# Worked Problems in Binder Design: A Nanobody Against a Sigma-70-like Protein

The target is a Sigma-70-like protein from the Terrabacteria group, possibly a single domain of it. Its binding site poses a mixed chemical problem. Greasy side chains on its helices want to be covered away from water, but charged and polar groups surround them and penalize a surface that is merely oily. A good binder has to satisfy both.

The binder is a nanobody, which meets its target mainly through three loops, CDR1, CDR2 and CDR3. Every structure here is a computer model, and every verdict on binding is a prediction drawn from scoring the modelled interface, not a measurement.

Each mutant is built on the current lead and replaces it only if predicted to bind better. Residues are numbered sequentially along each chain.

Target sequence: MLDEAERRYRSGEILRLIAGDLGVSRQRLAERLRDRGVRLRGEQPSPEQVLEMCRRYEQGESLARVGAKVGFNASTVRTNLLRAGVALRDPHGRER

Starting nanobody, the first lead: QVQLVESGGGVVQAGGSLRLSCAASGSTDGITFLAWYRQAPGNVRRLVAAINRRRGWTNYEDSVRGRFTISRDNAENTVSLQMNSLKPEDTAIYYCNVLNLRSRGGPYSESWGQGTQVTVSS

Predicted complex (target, then binder):
């Protein structure tokens, strides 16, 4: 059961679908996969979360701080800000 | 100090189309994003679509992707939502929203319209 779930996850399937097939919550499946040493992918931000990232970043928060507040790593925040048309600050200045 | 006026709501049969418009007036120079939200009975207000005022970025809630198109008119400070293939589940009050992100570290502002009802009958 869990070996197949890990295989499906590593092949690109999302946790919600796999968890639904197993009859467990997404959170519980994530915990079980982490316990097995599986590194989990981040979810894609919702459109509302992207706007919140933009608001926080433009108010001066670093990429990392925005990520901590919204629930995504700094790389994901950076990608979504650029996609949304937000200009990034100097990497040595205020982007931390 | 941004005033928003929505129009174009109404009653339509399932499978039909409507086009919503929102005109922004007042201190509009700092508007960065324009958006449509909707609130169905008994639910919280949720984002439907957003567009960057000056860039090519748009984003949509999954349930409307491919059916709804957000667009802007650069000269008129208007945002529109073309809604095709409407379903009863799209029934809601639709709100126009603008987000002003003037500068880094400065205050942002957000403005809302009064809402326009869209009702999709089966």
């Amino acid at each position: 059961m869990l070996d197949e779930a890990e295989r499906r996850y590593r092949s690109g399937e999302i946790l919600r679908l796999i968890a639904g097939d197993l009859g467990v919550s997404r959170q519980r499946l994530a915990e079980r996969l982490r316990d097995r040493g599986v590194r989990l992918r981040g979810e894609q931000p919702s459109p509302e979360q992207v706007l919140e990232m933009c608001r926080r970043y433009e108010q001066g928060e670093s990429l990392a701080r925005v990520g901590a507040k919204v629930g995504f790593n700094a790389s994901t925040v950076r990608t979504n800000l650029l996609r949304a048309g937000v200009a990034l600050r100097d990497p040595h200045g205020r982007e931390r | 100090q941004v005033q928003l006026v929505e129009s174009g709501g109404g009653v339509v049969q399932a499978g039909g189309s409507l086009r919503l418009s929102c005109a922004a007036s007042g201190s509009t120079d700092g508007i960065t994003f324009l958006a449509w939200y909707r609130q169905a009975p008994g639910n919280v207000r949720r984002l439907v679509a957003a567009i960057n005022r000056r860039r090519g970025w748009t984003n949509y809630e999954d349930s409307v992707r491919g059916r709804f198109t957000i667009s802007r008119d650069n000269a008129e400070n208007t945002v529109s939502l073309q809604m095709n293939s409407l379903k009863p589940e799209d029934t809601a009050i639709y709100y126009c929203n603008v987000l002003n992100l003037r500068s880094r570290g400065g205050p942002y502002s957000e403005s809302w319209g009064q809402g326009t009802q869209v009702t999709v009958s089966s």

On the target, V50, L51, C54 and A84 form the greasy center, with P47, E48, R55, E58, Q59, R83, G85 and V86 around them. In the starting model, the binder's F33, L47 and W57 cover much of that center.

## 1. E to Y at position 110

E110 sits in CDR3, and its acidic side chain only grazes the target's R55. Does the E110Y mutant gain or lose affinity for the target compared with the current lead?

Prediction: It loses affinity, so the lead is unchanged. The model gives no reliable placement for Y110. A likely reason is charge: glutamate is negative and suits a neighboring arginine, while tyrosine is neutral.

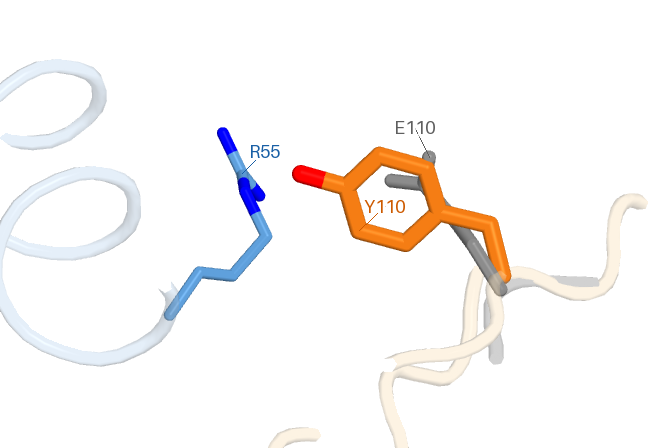
E to Y at position 110, with the old side chain in gray, the new one in orange and the target's R55 in blue. Each close-up shows one of several predicted models, with close polar atoms joined by dashes; the text goes by what most predictions agree on, which may be fewer bonds.

## 2. R to Y at position 55

The binder's R55, in CDR2, lies against the target's G85. Would you kindly say whether the R55Y mutant is a gain or a loss for binding?

Prediction: Seemingly a loss, and the lead stays. Y55 has no trustworthy modelled position, so its contacts cannot be read. Perhaps a stiff aromatic ring replaces a long, flexible, charged chain poorly beside G85.

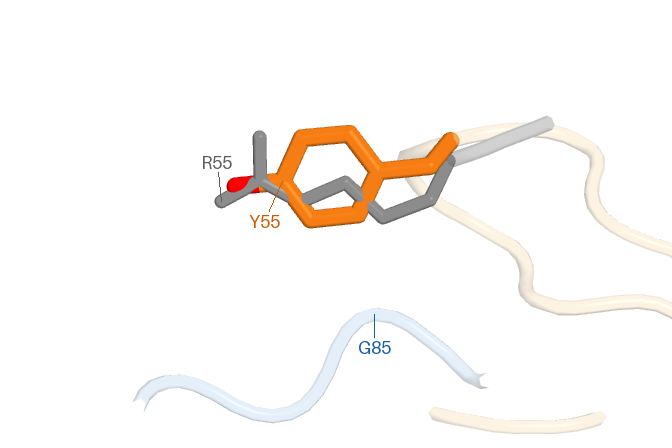
R to Y at position 55 of the binder, laid onto the earlier pose, with the target's G85.

## 3. P to N at position 107

P107, in CDR3, makes only slight contact with the target's Q59. Would you expect the P107N substitution to loosen this binder's hold on the target?

Prediction: Yes, it loosens, and the lead is kept. N107 cannot be placed with confidence. Since the old contact was so slight, the cause may lie in the loop itself: proline restrains the backbone, and asparagine does so far less.

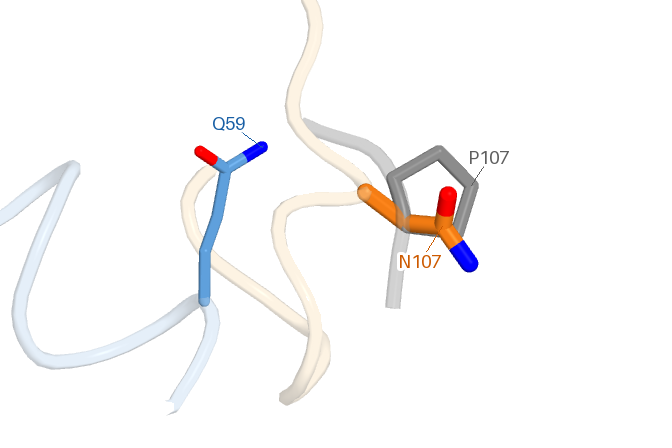
P to N at position 107, laid onto the earlier pose, with the target's Q59.

## 4. E to R at position 110

This substitution returns to E110, the acidic CDR3 residue that brushes the target's R55. Is binding preserved, improved or reduced when arginine takes its place?

Prediction: Reduced; the lead does not change. R110 has no dependable pose either. Arginine reverses the charge and would set positive near positive, which probably hurts. Tyrosine and arginine share one feature here: both remove the negative charge.

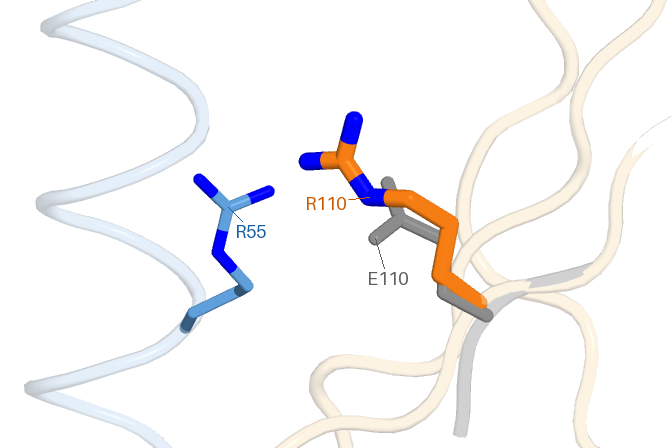
E to R at position 110, laid onto the earlier pose, with the target's R55.

## 5. Y to D at position 108

Y108, in CDR3, lays its aromatic ring against the target's R55 and Q59. Pick the right word for the Y108D mutant's binding: stronger or weaker?

Prediction: Stronger, so Y108D becomes the current lead. D108 itself has no steady contact with the target. Instead the modelled pose shifts: L99 now covers the target's L51, and the backbone of S103 hydrogen-bonds to Q59. Plausibly, removing the bulky ring lets CDR3 settle into this arrangement.

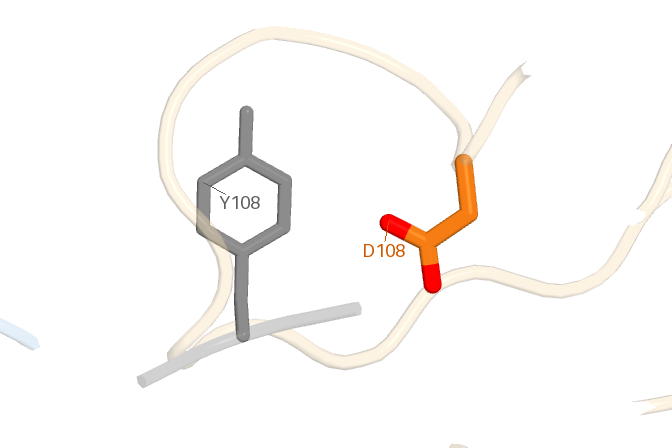
Y to D at position 108, with the old binder laid onto the new pose and no target residue close enough to be drawn.

## 6. N to Y at position 52, with S to A at position 103

The side chain of N52, in CDR2, hydrogen-bonds to the backbone of the target's A84. In CDR3, the backbone of S103 bonds to the target's R55 and Q59. Does the double mutant gain or lose affinity compared with the current lead?

Prediction: It loses affinity, by a large margin, and the Y108D lead stands. Neither new residue is placed reliably. Tyrosine is much bulkier than asparagine and may not fit beside A84, but this result alone cannot divide the blame between the two substitutions.

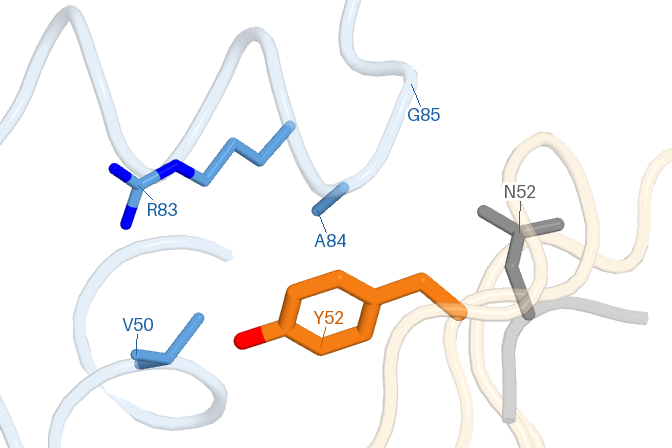
N to Y at position 52, with the target's V50, R83, A84 and G85.

## 7. D to S at position 29

D29 lies in CDR1 and has no steady contact with the target. Is the D29S mutant a gain or a loss for binding, in your view?

Prediction: Seemingly neither; a wash, and the lead is retained without it. S29 makes no steady contact either. A residue that does not meet the target before or after the change probably has little direct influence on binding.

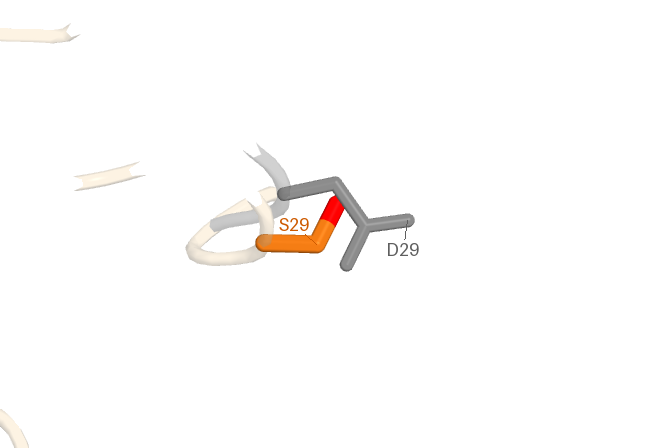
D to S at position 29, with no target residue close enough to be drawn.

## 8. D to S at position 29, with L to Q at position 101

D29 is again out of contact. L101, in CDR3, rests on the target's C54 and E58, and its backbone hydrogen-bonds to Q59. Would you expect this pair to loosen the binder's hold on the target?

Prediction: No, it tightens it, and by a large margin. The current lead now carries Y108D, D29S and L101Q. Q101 only skims E58 and Q59, but T32 gains a hydrogen bond and packing with E58, and F33 reaches V86. W57 gives up its contact with L51.

As D29S alone changed little, L101Q probably matters most, by itself or in combination. Glutamine's polarity may suit the polar E58 and Q59 better than leucine does.

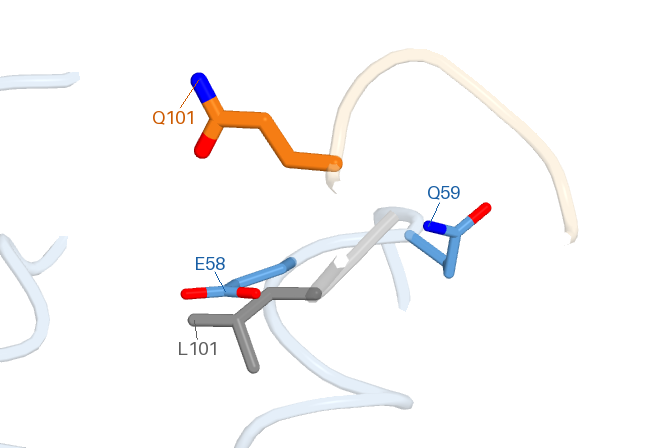
L to Q at position 101, with the old binder laid onto the new pose and the target's E58 and Q59.

## 9. G to S at position 30, with R to G at position 104

G30, in CDR1, has no steady contact, and R104, in CDR3, lightly touches the target's Q59. Is binding preserved, improved or reduced following both substitutions?

Prediction: Reduced, and severely; the lead is unchanged. Neither S30 nor G104 has a reliable position. The old contacts are too thin to explain so large a drop, and the pair does not reveal which change is responsible.

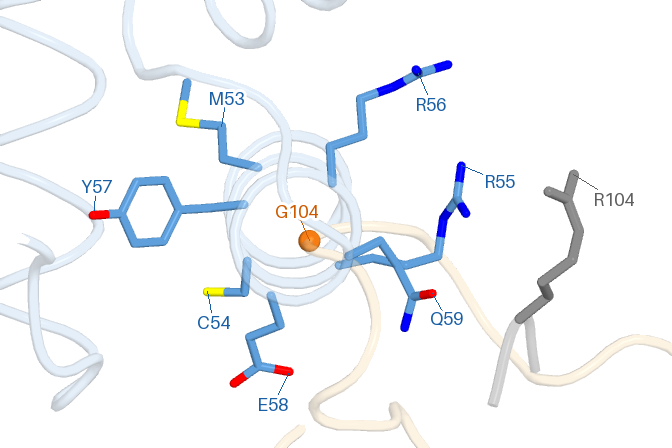
R to G at position 104, laid onto the earlier pose, with target residues M53 to Q59.

## 10. N to S at position 52, with S to I at position 103

N52 still hydrogen-bonds through its side chain to the backbone of the target's A84, and the backbone of S103 to Q59. Which word fits this double mutant's binding: stronger or weaker?

Prediction: Weaker, by far, so the lead holds. Neither S52 nor I103 is confidently placed. Serine can hydrogen-bond but is shorter than asparagine, so it may fall short of A84. Isoleucine may contribute as well; the two effects are not separated.

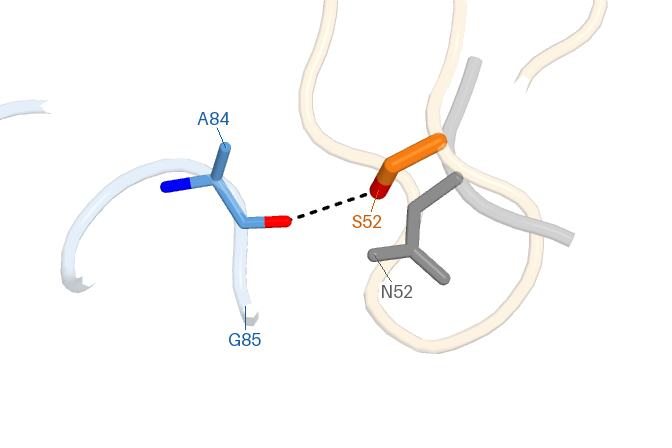
N to S at position 52, with the target's A84 and G85.

## 11. F to T at position 33, with N to S at position 59

F33, in CDR1, covers the target's L51, C54, A84 and V86. N59, in CDR2, sits against P47. Does this mutant gain or lose affinity compared with the current lead?

Prediction: It loses a great deal of affinity, and the lead remains. The modelled pose is different. S59 picks up a side-chain hydrogen bond to the backbone of P47 and touches P47, V50 and L51, while T33 scarcely reaches L51. The likely cost is the greasy cover once given by F33, though two changes were made together.

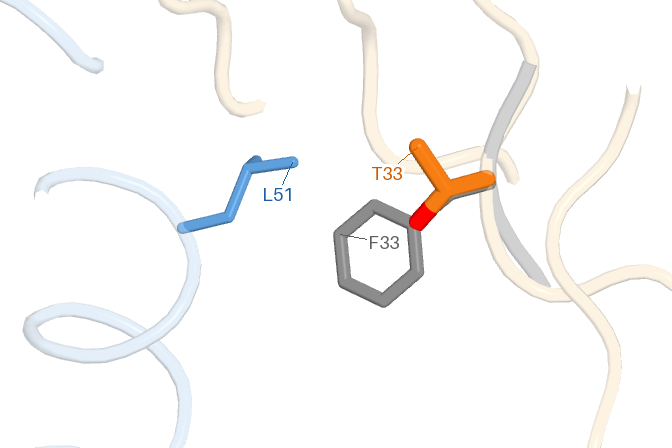
F to T at position 33, with the old binder laid onto the new pose and the target's L51.

## 12. D to Y at position 108

D108 has no steady contact with the target. This substitution restores the starting design's tyrosine within the current lead. Would you call the D108Y mutant a gain or a loss?

Prediction: Seemingly a loss, and a large one; D108 is kept. Y108 has no reliable pose. The result agrees with the earlier exchange in the other direction, and suggests again that a bulky ring here disturbs the way CDR3 sits.

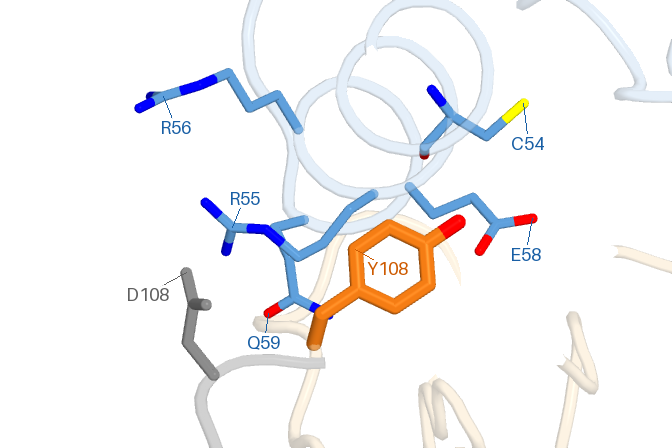
D to Y at position 108, laid onto the earlier pose, with the target's C54, R55, R56, E58 and Q59.

## 13. F to S at position 33

F33 covers L51, C54, A84 and V86 on the target. Would you expect serine at this position to loosen the binder's hold?

Prediction: Yes, it loosens it greatly, and the lead stays. S33 cannot be placed with confidence. Serine is small and polar, so it probably leaves the greasy patch poorly covered. Here position 33 is the only change.

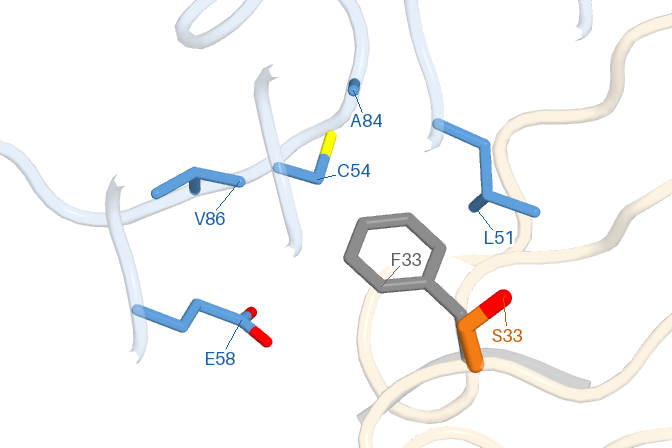
F to S at position 33, laid onto the earlier pose, with the target's L51, C54, E58, A84 and V86.

## 14. F to I at position 33

The same F33 now gives way to isoleucine, which is also greasy but has no aromatic ring. Is binding preserved, improved or reduced?

Prediction: Reduced, again by a wide margin, with no change of lead. I33 keeps only L51. Elsewhere, T32 no longer packs on E58, and the backbone hydrogen bond from N100 to Q59 disappears. Greasiness alone seems not to be enough; the larger, flat ring probably covers more of the site.

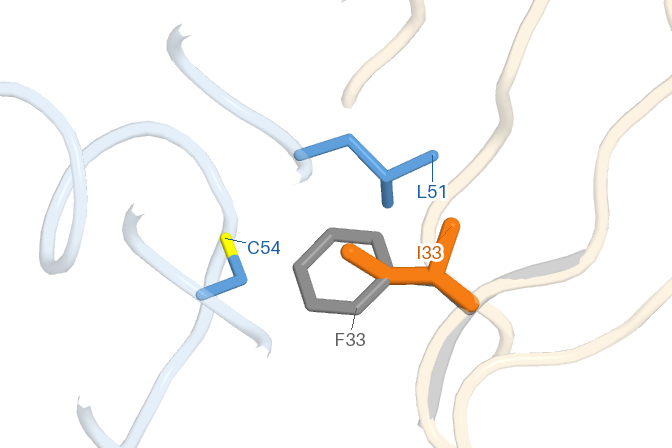
F to I at position 33, with the old binder laid onto the new pose and the target's L51 and C54.

## 15. S to A at position 103

The backbone of S103 hydrogen-bonds to the target's Q59. Pick the right word for the S103A mutant's binding: stronger or weaker?

Prediction: Neither; about equal, so the lead keeps its serine. A103 makes the same backbone bond, which does not depend on the serine side chain. This also hints that N52Y did most of the harm when paired with S103A, although that pair was tried on an earlier lead.

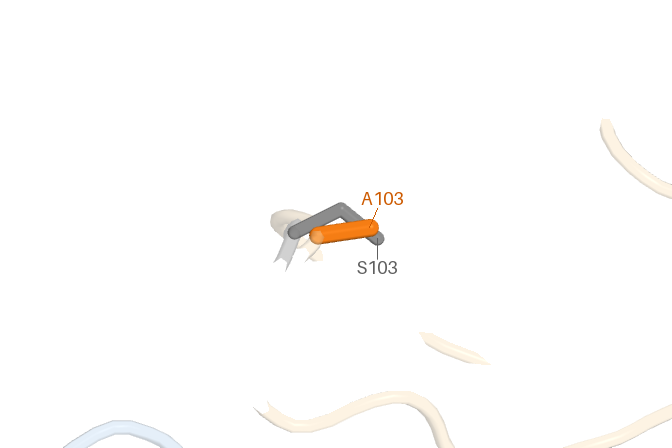
S to A at position 103, with no target residue close enough to be drawn.

## 16. R to F at position 55, with S to E at position 103

The binder's R55 lies against the target's G85, and the backbone of S103 bonds to Q59. Does this double mutant gain or lose affinity compared with the current lead?

Prediction: It loses affinity, and heavily; the lead is not replaced. Neither F55 nor E103 has a dependable position. An aromatic ring at position 55 also did poorly as tyrosine, which fits, but the glutamate may share the blame.

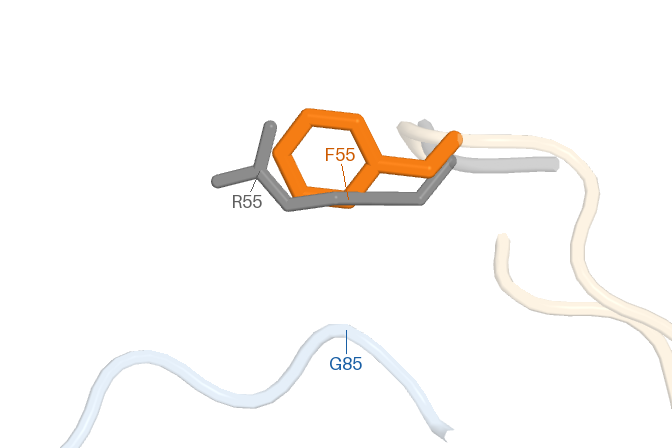
R to F at position 55 of the binder, laid onto the earlier pose, with the target's G85.

## What this target wants from a binder

The overall best is the mutant carrying D29S, L101Q and Y108D. It is predicted to bind far better than the starting design, with moderate confidence in its modelled interface.

Final sequence: QVQLVESGGGVVQAGGSLRLSCAASGSTSGITFLAWYRQAPGNVRRLVAAINRRRGWTNYEDSVRGRFTISRDNAENTVSLQMNSLKPEDTAIYYCNVLNQRSRGGPDSESWGQGTQVTVSS

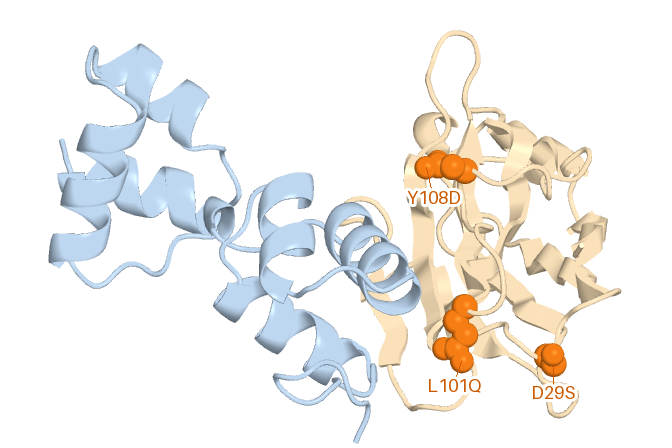
The whole final complex, with the target in pale blue, the binder in pale orange and the side chains that differ from the start as orange spheres.

The predictions favor a large aromatic residue at position 33, over the target's L51, C54, A84 and V86. Serine and isoleucine each fail there alone, and threonine fails in company. L47, W57 and L99 add greasy cover in the final model, though none was varied.

Around that center, polar partners matter. Asparagine at 52 is favored for its side-chain bond to the backbone of A84; both replacements fared badly, though always in pairs. In the model, T32 meets E58, R46 forms a salt bridge with E48, and N100 and S103 offer backbone bonds to Q59. At 103, alanine does as well as serine, while isoleucine and glutamate appear only in failed pairs.

The predictions advise against a bulky ring at 108, where aspartate does better, and against losing the negative charge at 110. They favor arginine over an aromatic residue at 55, and probably glutamine over leucine at 101. Position 29 looks tolerant. In short, cover the greasy center with a broad ring, and keep the rim polar and uncrowded.